Researcher: A phenylalanine sits right beside two acidic residues on the target, the pyrophosphatase PpaX from Bacillota. Our helical minibinder lies across that spot.

The target sequence is MVKGILFDLDGTLIDTNELIISSYRYTLKSQLRLEVSREEIIGYFGEPLMITLGRYCSVEQLPQLVKCYREYNLARHDTLTKSFPGVREALQLLKSRGLLIAVVTSKMRDTAQKGLALLNLLEHIDVLVGFEDTAKHKPDPAPVEKALEYLALNPSQVLMVGDSPYDVRSAHGAGVRCGVVEYSIFERGQLEKEKPDFWLTTLLDLPKYIGGIDETIVY

The starting binder is MERKDLNEEEKEDLVRRTMKYLEKIDREVSEEIEELDKAGEEEKEEIKFTLRELLEQVMALMIFAEYMGVDDEELERTVARIRRRIMKALKQ

Co-folded model of the target and the binder:
Amino acid sequence: MVKGILFDLDGTLIDTNELIISSYRYTLKSQLRLEVSREEIIGYFGEPLMITLGRYCSVEQLPQLVKCYREYNLARHDTLTKSFPGVREALQLLKSRGLLIAVVTSKMRDTAQKGLALLNLLEHIDVLVGFEDTAKHKPDPAPVEKALEYLALNPSQVLMVGDSPYDVRSAHGAGVRCGVVEYSIFERGQLEKEKPDFWLTTLLDLPKYIGGIDETIVY
Amino acid sequence: MERKDLNEEEKEDLVRRTMKYLEKIDREVSEEIEELDKAGEEEKEEIKFTLRELLEQVMALMIFAEYMGVDDEELERTVARIRRRIMKALKQ
Repeated sequence: MVKGILFDLDGTLIDTNELIISSYRYTLKSQLRLEVSREEIIGYFGEPLMITLGRYCSVEQLPQLVKCYREYNLARHDTLTKSFPGVREALQLLKSRGLLIAVVTSKMRDTAQKGLALLNLLEHIDVLVGFEDTAKHKPDPAPVEKALEYLALNPSQVLMVGDSPYDVRSAHGAGVRCGVVEYSIFERGQLEKEKPDFWLTTLLDLPKYIGGIDETIVY
Repeated sequence: MERKDLNEEEKEDLVRRTMKYLEKIDREVSEEIEELDKAGEEEKEEIKFTLRELLEQVMALMIFAEYMGVDDEELERTVARIRRRIMKALKQ
């Protein structure tokens, strides 16, 4: 019986695609005088920030680029962060059913909390696993395993939901079933290769996959 | 530089350069921790923000080195030590 749901943050619960794109473009232009296309940046989505930035700089430059990115990202956060339809309602529904909710994100904890609070989602989150909580990151299973630890749940008692190939790999590496959202910016073929366990047009459909289909929960 | 194309000499050079930068960050962490011990509540929030930035930079250096094919025990131990210091301070 499913007792908890693990969610990715960016691209799943909150729409930060424009924020991320503008943060990369600002950083690369201001620090390196490089103009990089939107399409090239989207091609790197899902990578850790430092790997993407590291494609353009020396190791000595990398910490300053990361700092520049973070500062710009935080400054534009509230303006460029958008909601996805139905997300808040879905989280409310899951909580009303007694489920635990964790967020498992590649963002630093403080930035993740800011985004969740902005969109009135934070009150529904029982556990937050941020970038600094683990030594290894998606697609490694460590972030998902840390969430299981914090929730005190077994892999069979949770579902994960994300928007990237890295989410599916991380969940599966931890023995957790993973669904992907259809509104993902990733190409469907990329996601299909990872063999997600289910697809969601809206998070409101999650009850269909909970508890091995308890009919008293459906409505 | 492309990932995992470095020869052994280039990897050793990357380790040395990364370690040098980590020593700089380690000193900054020590300074921030000293200030945290003396700070009032408002000042603590600003110091913790800086410590989180330093933590992200430390982790960034490690992740980048690993991506480039580095497997160096001293580097790993140094990163782990600095991370632990910062995480402990953030709990104050």

Modeller: The structures and every effect on binding here are computed, not measured. Each round alters the binder and is compared with the best design so far.

Researcher: Does M59V+I63F, in the binder's second helix, weaken binding?

Modeller: Yes, predicted binding is far weaker. V59 keeps target F131 but trades E132 for H137. F63 keeps target I51 and gains P48, but loses M50 and F131. Reshaping this hydrophobic cluster probably spoils the fit.

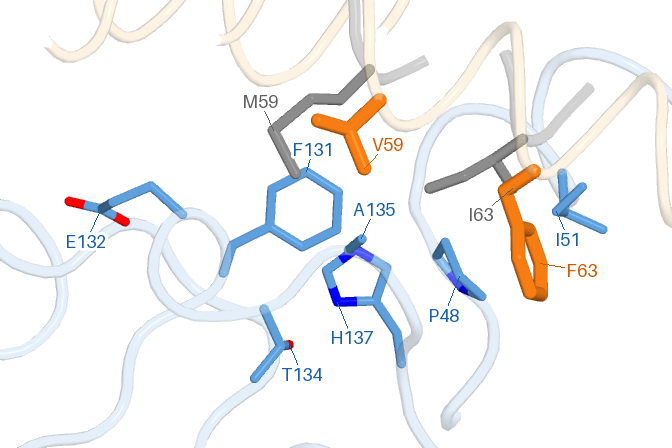
M59V+I63F near target I51, F131 and E132, with old side chains gray, new ones orange and target residues blue. Throughout, dashed lines are the polar contacts of just the one model drawn; some don't hold up in repeat predictions, and the text doesn't count them.

Researcher: Is R83Q, in the third helix, better, worse or the same?

Modeller: Much worse, in the prediction. R83 hydrogen-bonds to the backbone of target E132, whereas glutamine only grazes F131 and A135, and the binder sits differently. That bond may help fix its position.

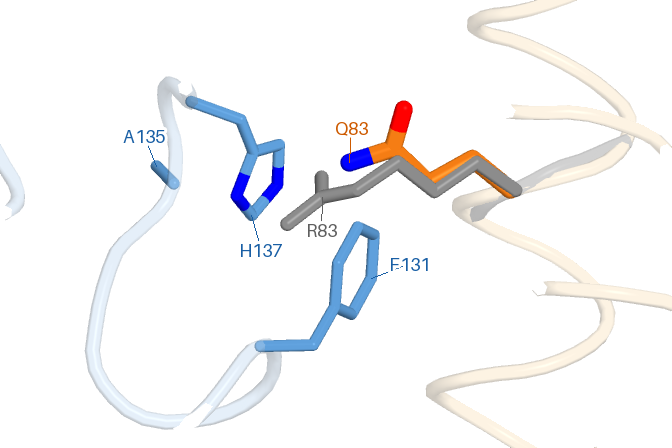
R83Q near target F131 and A135, with the old binder laid onto the new pose.

Researcher: Does M1I+Y21F+E56Q+M59I make the association less stable?

Modeller: Yes, far less stable as modelled, with no reliable placement. Originally, M1 hardly touches the target, Y21 rests on its E60 and P63, E56 salt-bridges to its R70, and M59 covers its F131 and E132. Losing the acid could matter, but no replacement is isolated.

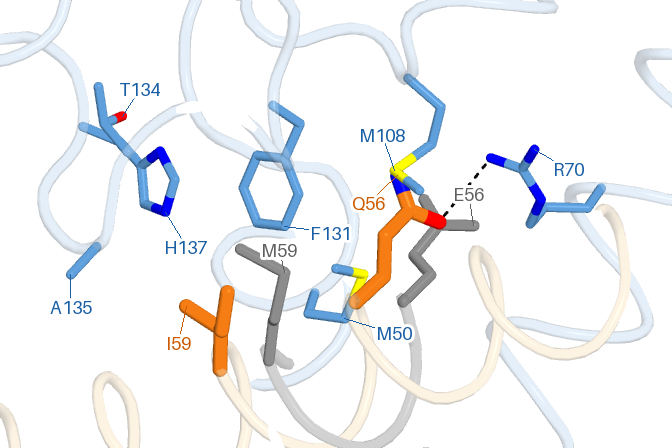
E56Q and M59I near target R70, M108 and F131.

Researcher: So if I introduce M59V+M87Y, does binding go down?

Modeller: Yes, predicted binding drops sharply. Both methionines lie against target E132. Valine reaches only F131, tyrosine finds no lasting partner, and binder L55 also leaves E132. Uncovering that glutamate may be the cost.

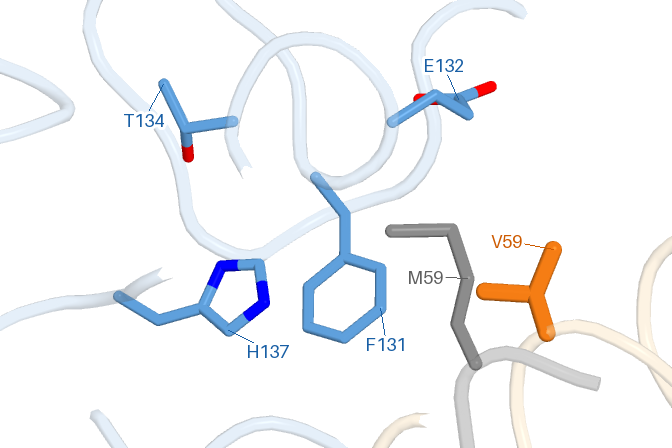
M59V near target F131 and E132.

Researcher: Is binding enhanced by R52S?

Modeller: Yes, it is predicted to improve, and we keep it. In the second helix, R52 leans on target D110. Serine instead hydrogen-bonds to target R70, and binder E53 now packs against R70 too. Removing a bulky positive charge near that arginine plausibly helps.

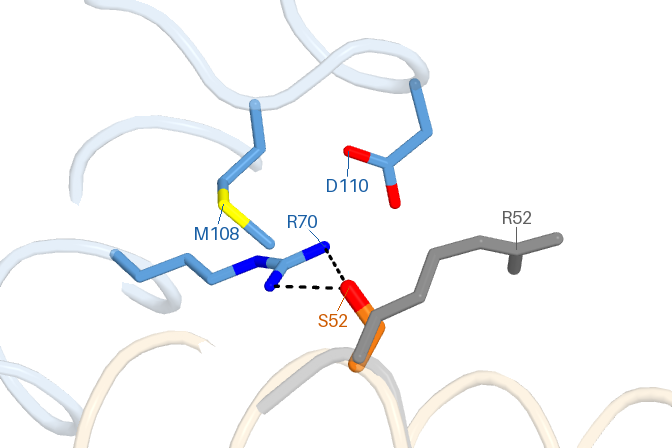
R52S near target R70 and D110.

Researcher: How would you describe the impact of R17A+Y21R+E56Q+E66D?

Modeller: Strongly negative, most likely, and the model cannot dock it convincingly. This removes the salt bridges from binder R17 to target E60 and from binder E56 to target R70, plus the Y21 ring on target P63. Binder E66 has little contact to lose. Their separate costs are unknown.

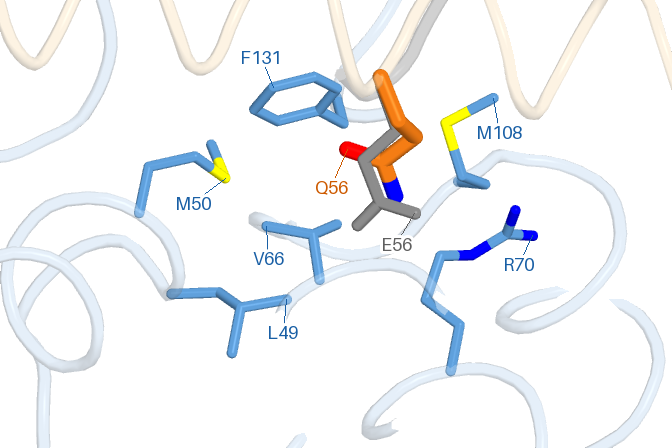
E56Q near target V66, R70 and M108.

Researcher: Does F49N+A60M make it a weaker binder?

Modeller: Yes, much weaker by prediction. N49 gives up phenylalanine's contact with target L74. Binder A60 sits against target M50, and methionine there also reaches L49 and F131, yet the hydrogen bonding from binder S52 to target R70 disappears. The larger side chain may wedge the helix out of place.

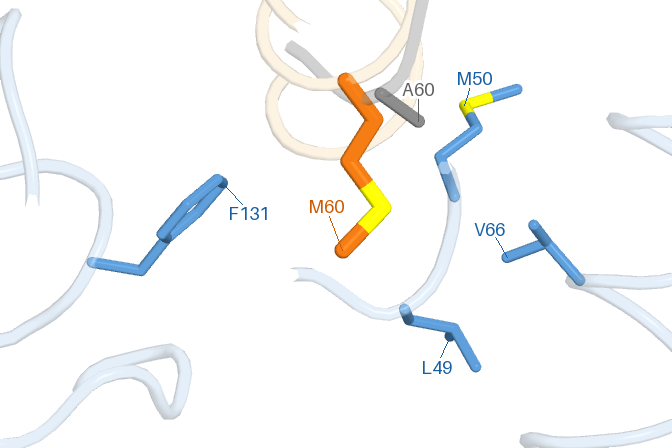
A60M near target L49, M50 and F131.

Researcher: Is S52R+E53D better, worse or the same?

Modeller: Far worse, as computed. Arginine returns to target D110, giving up serine's bonds to R70. D53 salt-bridges to target R70 but loses glutamate's packing on K67. The new charge pair evidently does not rescue the combination.

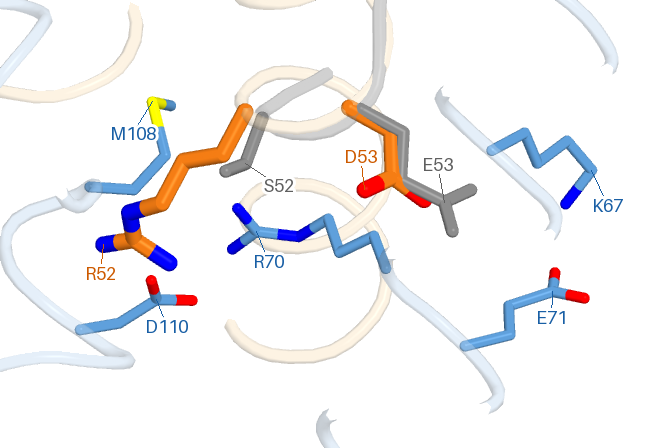
S52R+E53D near target K67, R70 and D110.

Researcher: Does F64M+R83L destabilize the association?

Modeller: Yes, severely in the model, which finds no dependable pose. The F64 ring lies over target G54, V59 and L62, and methionine lacks its flat face. Leucine's side chain cannot replace the R83 hydrogen bond to target E132. Either could be responsible.

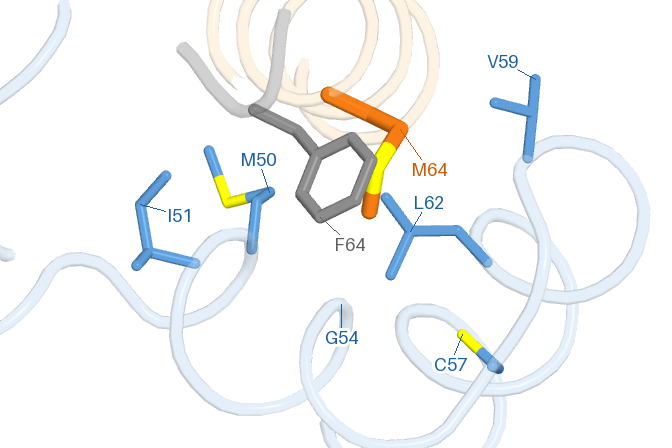
F64M near target G54, V59 and L62.

Researcher: If I introduce E53S+I63V, does binding go down?

Modeller: No, predicted binding goes up, and both carry forward. Serine only brushes target K67 and R70, but removes an acid close to target E71. V63 keeps target M50, I51 and F131 while releasing H137. Less repulsion or an easier fit could explain the gain, which comes even though binder S52 loses its bond to target R70.

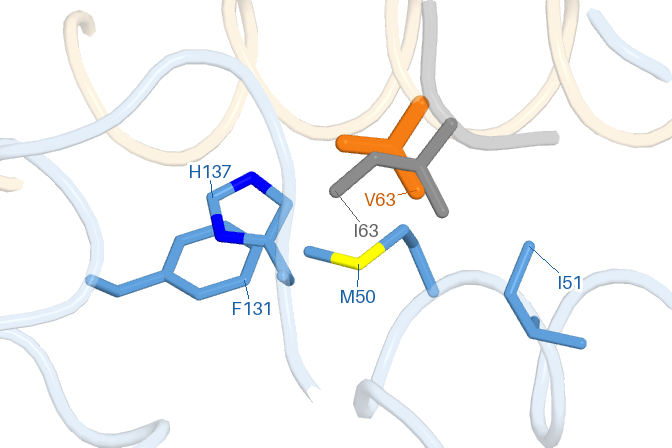
I63V near target M50, I51, F131 and H137.

Researcher: Does I25L+E46V+F49Y+M87R enhance binding?

Modeller: Yes, the prediction improves, making this the best design so far. Positions 25 and 46 have no consistent target contact before or after, and Y49 keeps phenylalanine's contact with target L74. In the third helix, M87 only packs against target E132, while arginine bonds to its backbone and salt-bridges to D133. That suits an acidic patch, though the credit cannot be separated.

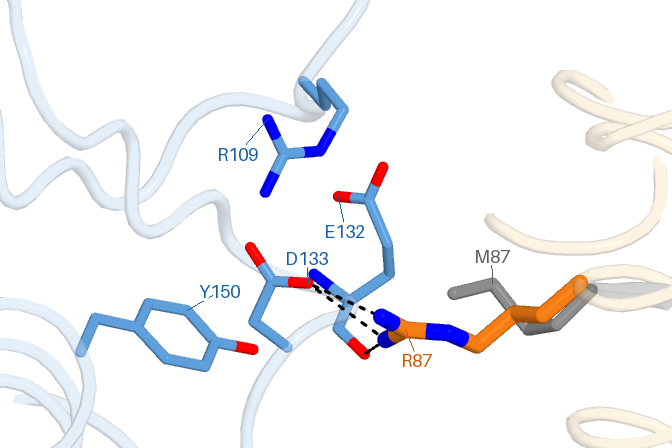
M87R near target E132 and D133.

Researcher: What is the impact of S52M?

Modeller: Negligible, the prediction suggests, so serine stays. By now it hydrogen-bonds to target D110, and methionine exchanges that for packing on M108 and D110. Bulk seems tolerable here, hinting that arginine's problem is charge.

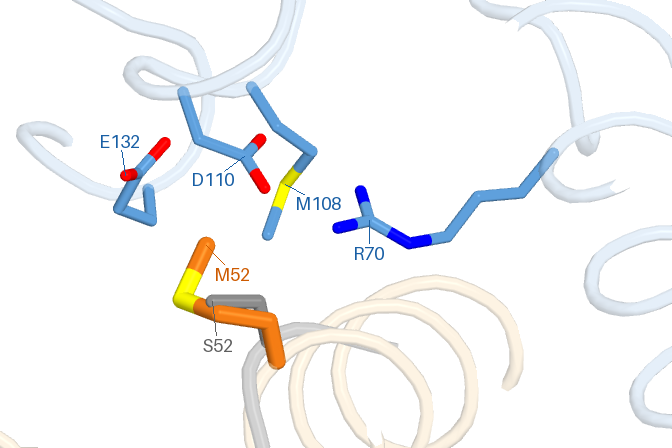
S52M near target M108 and D110.

Researcher: Does L55M+E56N+A60N+V63A weaken the binder?

Modeller: Yes, predicted binding falls a long way. M55 keeps leucine's contacts with target M108 and E132, but N56 loses V66 and the R70 salt bridge, and A63 loses I51 and F131. N60 bonds to the target's M50 backbone, yet puts a polar group in greasy surroundings. The salt bridge from binder R87 also goes, so several causes are plausible.

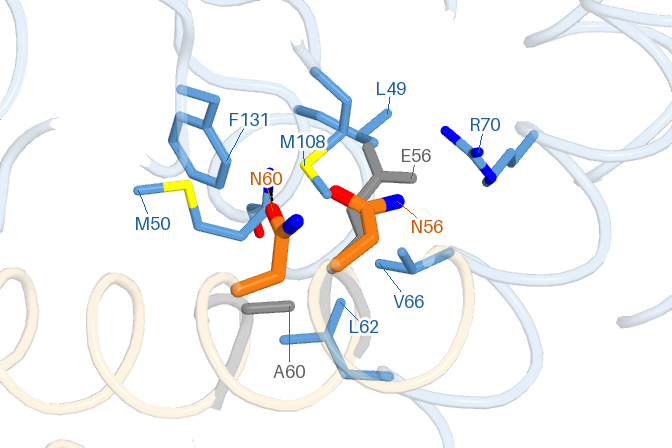
E56N and A60N near target M50, V66 and R70.

Researcher: Is R83H better, worse or the same?

Modeller: About the same in the model, so we retain arginine. Histidine preserves the hydrogen bond to the backbone of target E132. With binder R87 now present, that bond may matter more than a full charge at 83.

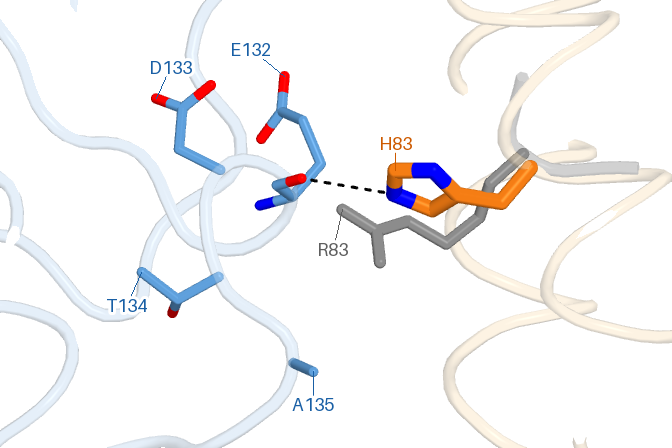
R83H near target E132 and D133.

Researcher: Does Y21L+Q57H+V63I+Y67H make the association less stable?

Modeller: Yes, the computed loss is large. L21 trades target P63 for V59. H57 keeps target P63, adding a bond to its backbone and a contact with V66. I63 regains target H137, H67 stays on I51, and binder L55 leaves target M108. These contacts do not readily explain such a drop.

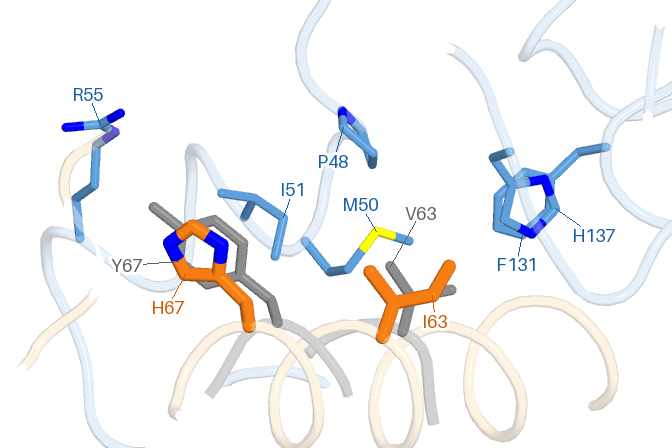
V63I and Y67H near target I51, F131 and H137.

Researcher: If I introduce M1Q+L61K, does binding go down?

Modeller: Yes, steeply in the prediction, with no trustworthy pose. M1, at the binder's tip, only skims the target, whereas L61 in the second helix rests on target P63. A charge at that hydrophobic contact is the likelier cause.

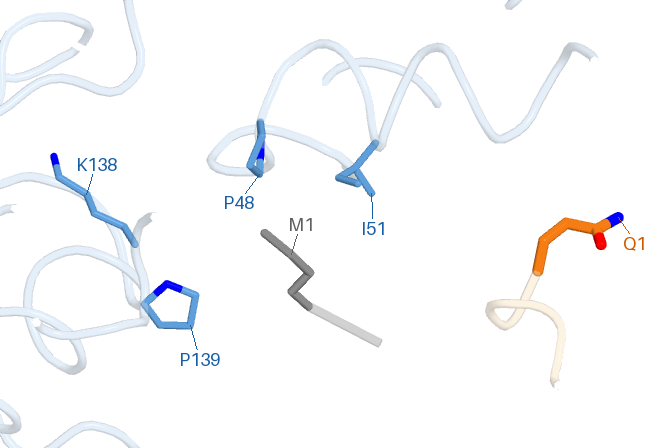
M1Q near target P48, I51 and P139, with the variant laid onto the earlier design's pose.

Researcher: Is binding enhanced by L61S+R83F?

Modeller: No, it is predicted to be greatly diminished, again without a credible placement. Serine offers little to cover target P63, and phenylalanine's ring cannot make arginine's hydrogen bond to target E132. Both losses may contribute.

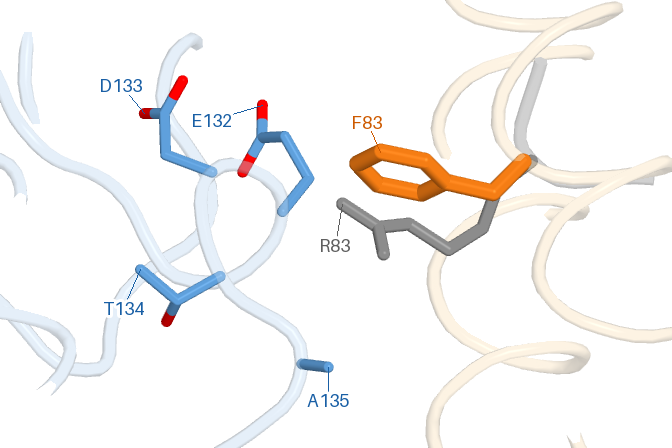
R83F near target E132 and D133.

Researcher: Which design comes out best overall?

Modeller: The one carrying I25L+E46V+F49Y+R52S+E53S+I63V+M87R. Its predicted binding is far better than the start's, with a confidently modelled interface.

Its sequence is MERKDLNEEEKEDLVRRTMKYLEKLDREVSEEIEELDKAGEEEKEVIKYTLSSLLEQVMALMVFAEYMGVDDEELERTVARIRRRIRKALKQ

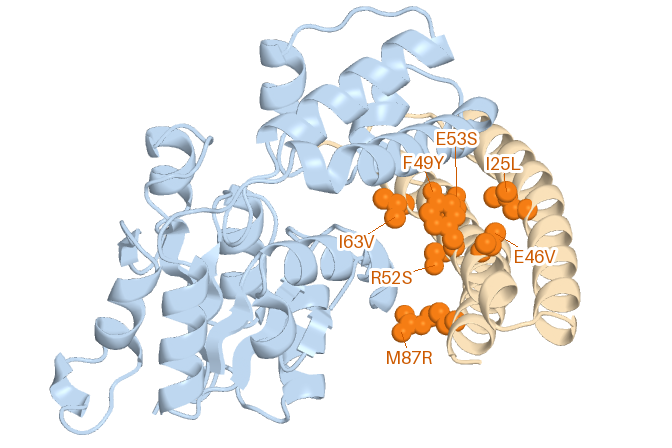
The final complex, with the target pale blue, the binder pale orange and side chains that differ from the start as orange spheres.

Researcher: What does this target want from a binder?

Modeller: The predictions favor a fitted hydrophobic core on the second helix: binder M59, a small A60 and V63 against target M50, I51 and F131, L61 on target P63, and aromatic F64 over target G54, V59 and L62. An aromatic residue at 49 meets target L74.

Around that core, they favor complementary polar groups: binder E56 for target R70, R17 for target E60, arginine or histidine at 83 for the target's E132 backbone, and R87 for target D133. Neutral residues suit binder positions 52 and 53.

They argue against arginine at 52, losing the acid at 56 or the hydrogen bond at 83, and bulkier or polar replacements in the core. Much of this comes from combined replacements, so single-position preferences beyond 52 and 83 remain inferences.